# A nanobody against a helical patch of a DUF721 protein

A tyrosine, with its broad aromatic ring and hydrogen-bonding hydroxyl, is the landmark of this site on a DUF721 domain-containing protein from Actinomycetota. The binder is a 123-residue nanobody, numbered sequentially rather than by an antibody scheme. All structures and binding outcomes here are computed, and none has been measured.

Target sequence: MTPWQPDPPPDPGPRRLDESLDRLARGIGGPSATALGGVFTRWAEVVGEQVAAHATPLSLASGKLVVSVDHPTWATELRYLQSVVLGRLDEAVGQGVVRSLEVRVRPR

Starting nanobody: QVQLQESGGGLVQAGSSLRLACAATGSVSSIRSTGWYRQAPGKQRGMVAIIYRFGLTDYADSVKGRFTISRDNAKNTVYLQMNSLKPEDTATYYCHATAPKDPDNPEDQPKYWGQGTQVTVSS

That tyrosine is the target's Tyr80, which initially meets Arg32 from the nanobody's CDR1 loop and Pro100 and Pro106 from CDR3. CDR2 covers neighbouring, partly hydrophobic helical surface. Each mutant is made from the current lead, at first the starting nanobody, and compared with it.

## 1. R32L and F54M

Arg32 forms a salt bridge with target Glu77 and lies against Tyr80, while Phe54 in CDR2 touches target Gln50, Trp74 and Glu77. The replacements leave the predicted hold on the target far looser, and both are dropped. No reliable binding arrangement emerges. Losing the charge, the ring or both could be responsible.

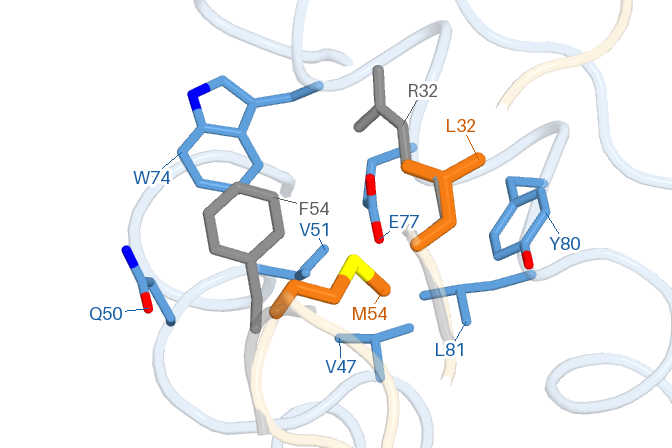
R32L and F54M overlaid on the earlier pose near target Trp74, Glu77 and Tyr80, with old side chains gray, new ones orange and target residues blue. The close-ups each come from a single predicted structure, whose polar contacts are dashed; the text goes by what most predictions agree on, which may be fewer bonds.

## 2. V28I, R32Q and P106V

Val28 in CDR1 has no persistent target contact, Arg32 pairs with target Glu77, and Pro106 rests on target Arg79 and Tyr80. The combination is a predicted gain for binding and becomes the current lead. Ile28 still makes no lasting contact, Gln32 keeps Tyr80 without the salt bridge, and Val106 retains both partners. The nanobody shifts, bringing its Asp58 against target Val84. A better overall seating may explain the gain, but no single replacement can be credited.

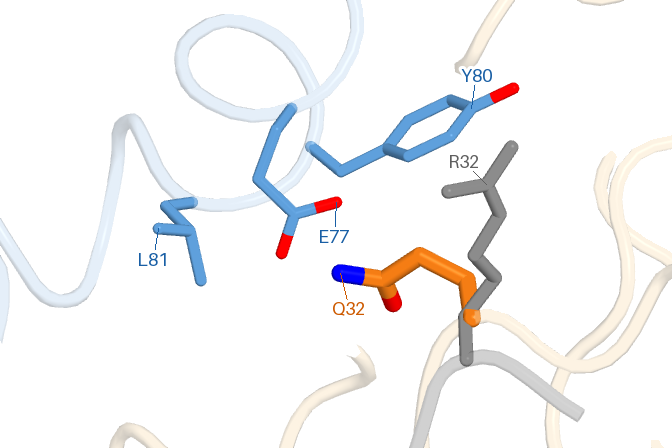
R32Q beside target Glu77, Tyr80 and Leu81.

## 3. Q109R

Gln109 in CDR3 only grazes target Tyr80. Against the current lead, the computed outcome is a loss, so glutamine stays. Arg109 does lie against the tyrosine, and the nanobody's Asp104 gains a hydrogen bond to target Thr76, but the pose moves and Pro100 leaves Tyr80. The rearrangement apparently costs more than the new contacts return.

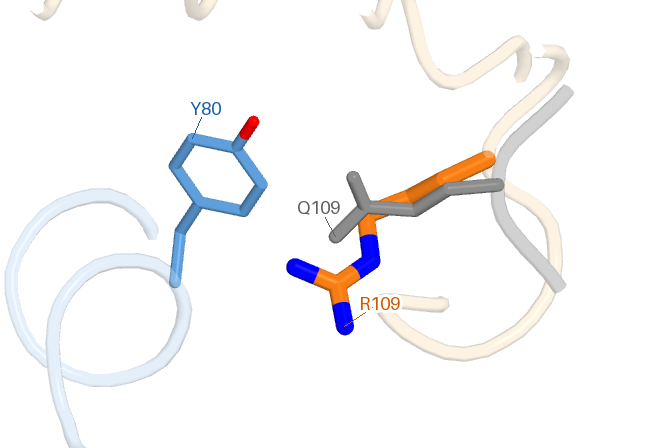
Q109R beside target Tyr80.

## 4. F54S, P103R and D104E

Phe54 now sits against target Gln50, Thr73, Trp74 and Glu77. In CDR3, the backbone of Pro103 hydrogen-bonds to target Arg79, which Asp104 brushes. Predicted binding after these replacements is much weaker, and none is kept. The mutant has no dependable pose. Serine cannot cover the surface that a phenyl ring does, and Arg103 could repel Arg79, although the effects cannot be separated.

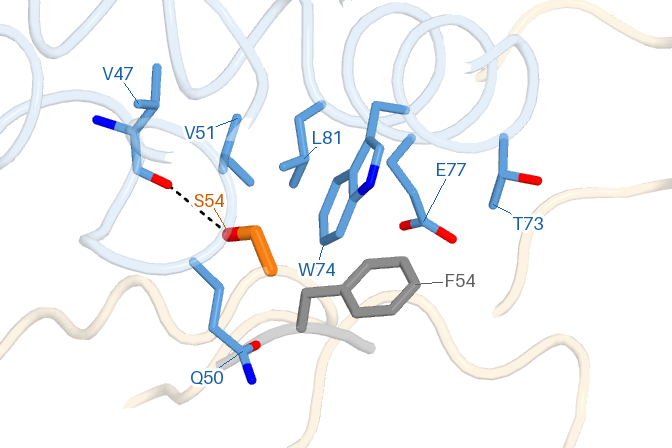
F54S among target Gln50, Thr73, Trp74 and Glu77.

## 5. R53P

Arg53 in CDR2 makes only marginal contact with target Glu77. Proline leaves the modelled grip far looser and is discarded. The nanobody's placement becomes uncertain, which so small a lost contact hardly explains. Proline restricts the backbone and removes its amide hydrogen, so it may distort the loop that presents Tyr52 and Phe54.

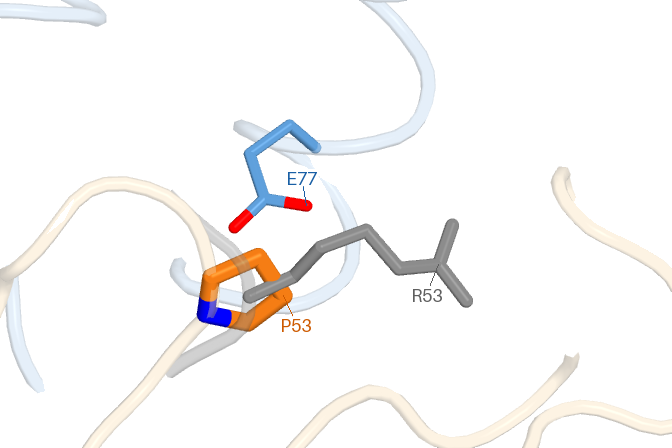
R53P overlaid on the earlier pose, beside target Glu77.

## 6. F54V

The ring of Phe54 spans target Gln50, Thr73, Trp74 and Glu77. Valine is a predicted loss for binding, and phenylalanine remains. Val54 touches target Val51, Trp74 and Glu77 but misses Gln50 and Thr73. The nanobody's Arg53 gains a salt bridge to Glu77, while Leu56 loses target Leu81 and Asp58 loses target Val84. Hydrophobicity alone seems insufficient here: the ring's size and flatness probably help seat the whole loop.

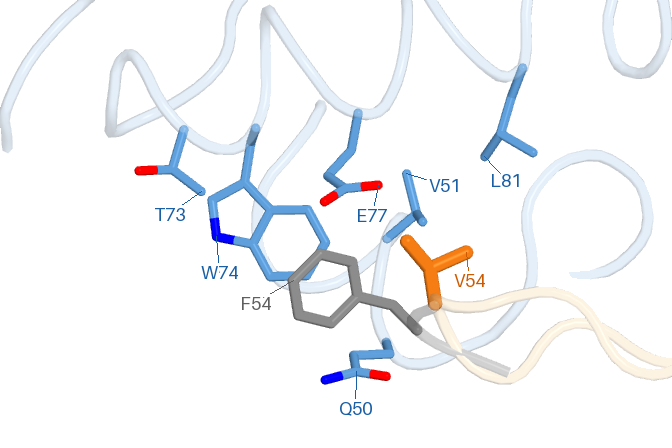
F54V among target Gln50, Val51, Thr73, Trp74 and Glu77.

## 7. P100F and P103L

Pro100 rests on target Tyr80, and Pro103 makes its backbone hydrogen bond to target Arg79. Relative to the current lead, the predicted result is a large loss, and both prolines are retained. Phe100 finds no stable partner, and Leu103 merely skims target Thr76. The nanobody's Tyr52 gains Tyr80, but Val106 loses it. Removing both prolines may alter the shape of CDR3, so that larger side chains yield less contact.

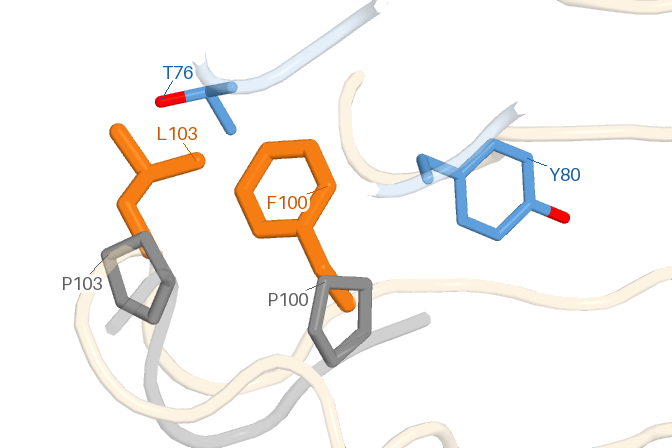
P100F and P103L near target Thr76 and Tyr80.

## 8. L56A and P100R

Leu56 in CDR2 nestles against target Val47, Leu81 and Arg88, while Pro100 touches Tyr80. Binding is expected to be much weaker after this pair, which is set aside. No convincing complex is found. Alanine is probably too short for the largely nonpolar patch that leucine covers, though Arg100 may share the responsibility.

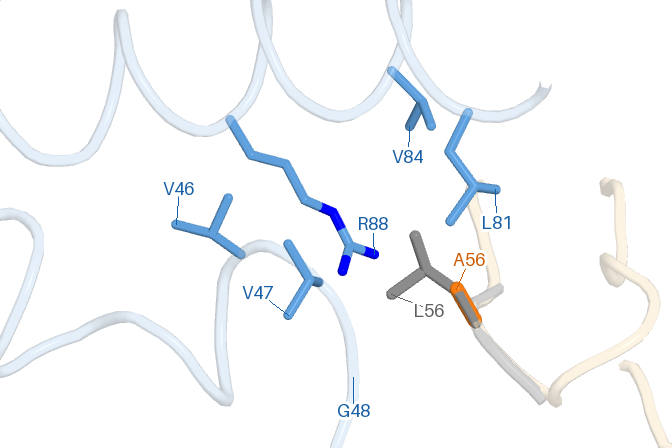
L56A overlaid on the earlier pose, near target Val47, Leu81, Val84 and Arg88.

## 9. T98E and P100L

Thr98 in CDR3 has no regular target partner, and Pro100 lies on target Tyr80. Together the replacements tighten the predicted hold, giving a new lead. Glu98 hydrogen-bonds to Tyr80, while Leu100 only brushes target Thr76. The nanobody's Ser33 also gains a hydrogen bond to Tyr80, and Tyr52 settles against it. Glutamate is longer than threonine and a good acceptor for a phenolic hydroxyl, so fuller engagement of the tyrosine is a plausible reason, though neither replacement is tested alone.

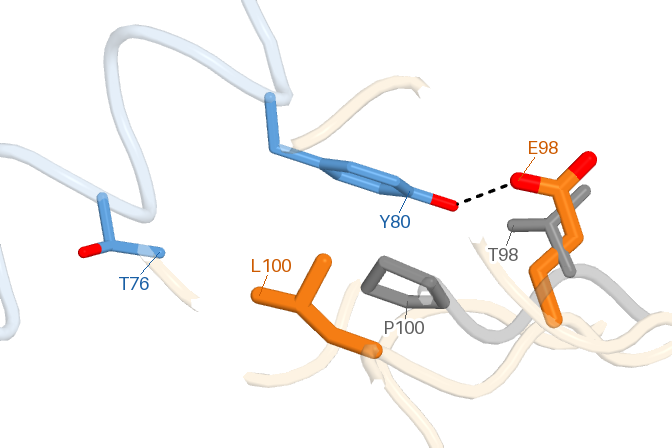
T98E and P100L near target Thr76 and Tyr80.

## 10. D58E

Asp58 in CDR2 touches target Val84. Glutamate is a computed gain for binding and joins the current lead. Glu58 keeps the Val84 contact and adds a salt bridge to target Arg88. Its extra methylene probably brings the same negative charge within reach of the arginine.

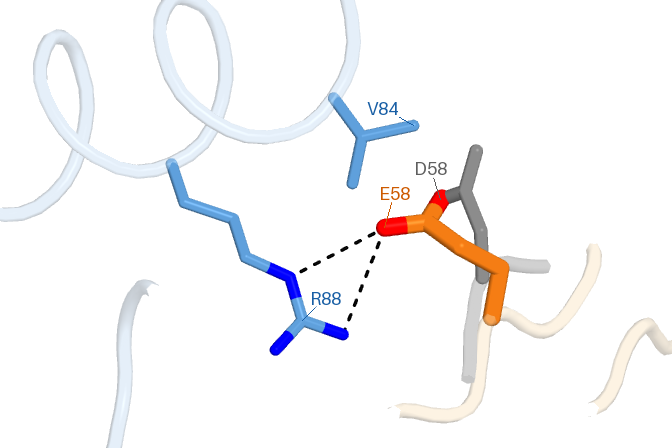
D58E beside target Val84 and Arg88.

## 11. R53L and E98D

Arg53 lightly touches target Glu77, and Glu98 hydrogen-bonds to target Tyr80. Compared with the current lead, the modelled outcome is a heavy loss, and neither replacement is adopted. Leu53 and Asp98 preserve those contacts, yet the nanobody's Val106 loses both target Arg79 and Tyr80. The shorter acid might pull CDR3 out of position, or the missing arginine might matter electrostatically. The contacts do not settle the cause.

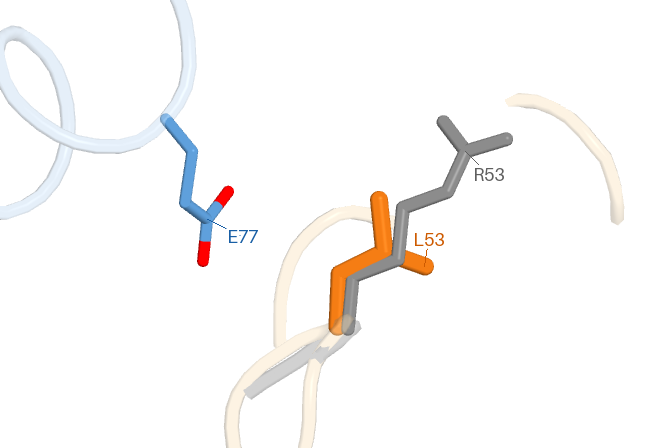
R53L beside target Glu77.

## 12. S33G

Ser33 in CDR1 forms a hydrogen bond with target Tyr80. Predicted binding after the replacement is weaker, so serine stays. Gly33 scarcely reaches the tyrosine, and the nanobody's Leu56 loses target Leu81. The missing hydroxyl is the simplest explanation, perhaps compounded by glycine's greater flexibility.

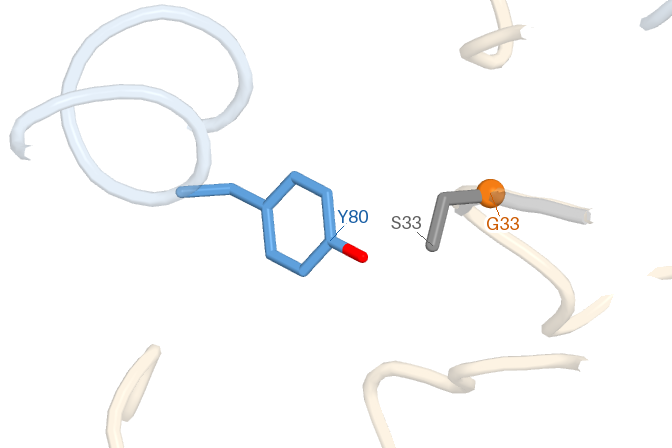
S33G beside target Tyr80, with the old binder overlaid on the new pose.

## 13. L56N, E58Q and L100N

Leu56 contacts target Val47, Leu81 and Arg88, Glu58 engages target Val84 and Arg88, and Leu100 grazes target Thr76. The three amides leave the expected hold far looser, and the current lead stands. No pose can be assigned with confidence. Asparagine at 56 would put a polar group against hydrocarbon, and glutamine at 58 cannot form a salt bridge, but their individual costs are unknown.

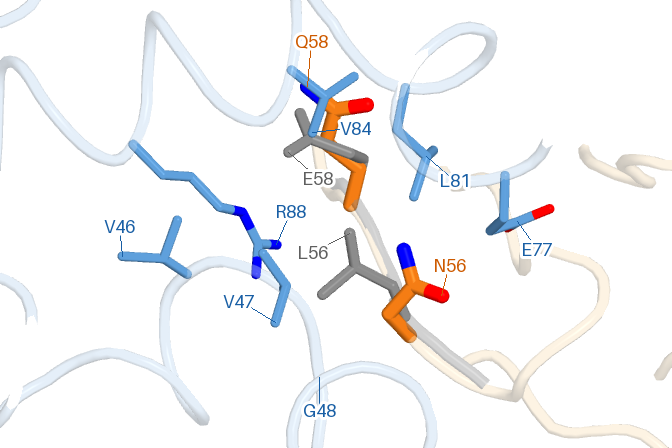
L56N and E58Q overlaid on the earlier pose, near target Val47, Leu81, Val84 and Arg88.

## 14. F54Y, T57D and Q109W

Phe54 occupies its patch beside target Trp74, Thr57 in CDR2 makes a backbone hydrogen bond to target Arg88, and Gln109 now lies against target Tyr80. This set is a large predicted loss for binding and is not carried forward. The mutant finds no trustworthy placement. An added hydroxyl at 54 or a bulky indole at 109 could crowd the interface, and Asp57 could disturb CDR2.

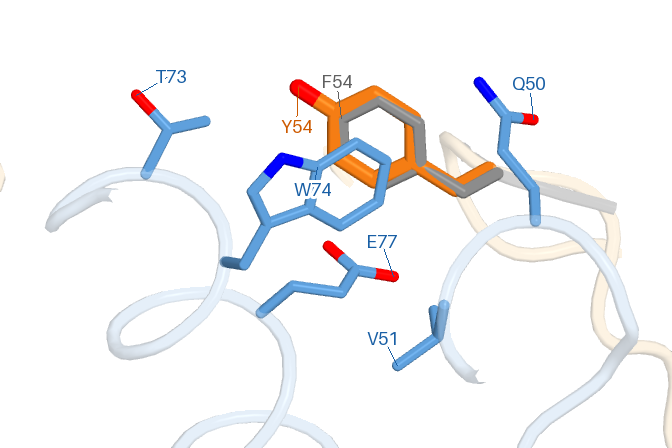
F54Y among target Gln50, Val51, Thr73, Trp74 and Glu77.

## 15. Q109R

Gln109 rests against target Tyr80, in a lead that has acquired Glu58, Glu98 and Leu100 since mutant 3. With that lead as the comparison, the predicted outcome is a gain, and arginine is kept. Arg109 lies on Tyr80 and hydrogen-bonds to its backbone, although the nanobody's Glu58 loses its salt bridge to target Arg88. The reversal from mutant 3 suggests that the remodelled CDR3 accommodates arginine better, perhaps because Glu98 offsets its charge.

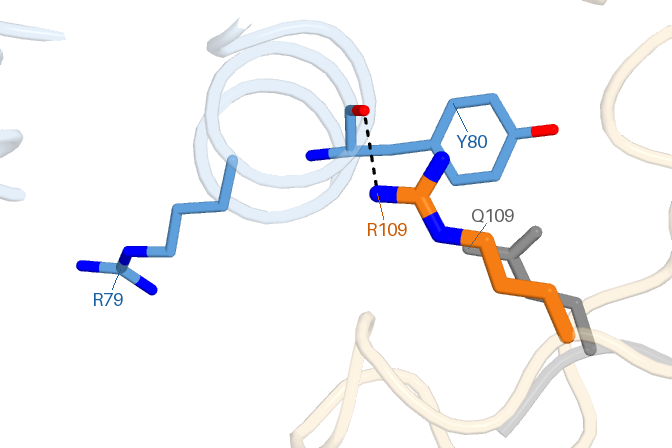
Q109R beside target Arg79 and Tyr80.

## 16. Q32R

Gln32 lies against target Tyr80, and this replacement restores the starting residue. Computed binding is weaker afterwards, so glutamine remains. Arg32 keeps Tyr80, and both it and the nanobody's Arg53 form salt bridges with target Glu77. Tyr52 and Glu98 also gain packing, but Phe54 loses target Thr73 and Pro103 no longer packs against target Thr76. The ion pairs may draw the nanobody away from a better fit.

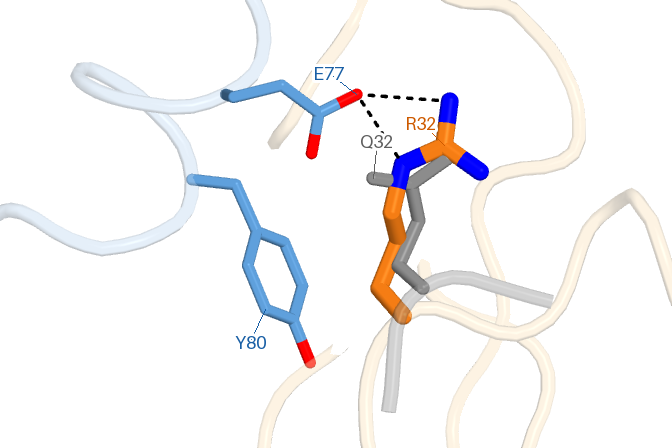
Q32R beside target Glu77 and Tyr80.

## What the target asks of a binder

The best design is mutant 15, carrying V28I, R32Q, D58E, T98E, P100L, P106V and Q109R. Its interface is modelled with confidence, and it is predicted to bind far better than the starting nanobody.

Final nanobody: QVQLQESGGGLVQAGSSLRLACAATGSISSIQSTGWYRQAPGKQRGMVAIIYRFGLTEYADSVKGRFTISRDNAKNTVYLQMNSLKPEDTATYYCHAEALKDPDNVEDRPKYWGQGTQVTVSS

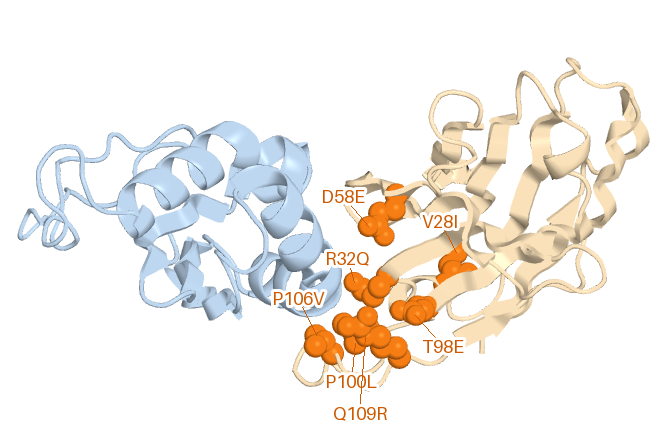
The final complex, with the target pale blue, the nanobody pale orange and side chains that differ from the start as orange spheres.

The predictions favor surrounding target Tyr80 from all three loops. The nanobody's Ser33 and Glu98 supply hydrogen bonds, while Gln32, Tyr52 and Val106 provide packing. Arg109 does both, but helps only in the later background. Nearby, Pro103 holds target Thr76.

In CDR2, the predictions favor a phenyl ring at 54 beside target Trp74 and a sizeable aliphatic residue at 56 against target Val47 and Leu81, although 56 is never varied alone. Thr57 contributes a backbone hydrogen bond to target Arg88. Glutamate is preferred to aspartate at 58, beside target Val84, even though its salt bridge is absent from the final model.

The clearest things to avoid are proline at 53, valine at 54, glycine at 33 and a return to arginine at 32. New salt bridges to target Glu77 accompany weaker predicted binding in mutants 6 and 16, so the models favor preserving close packing over adding charge pairs at its expense.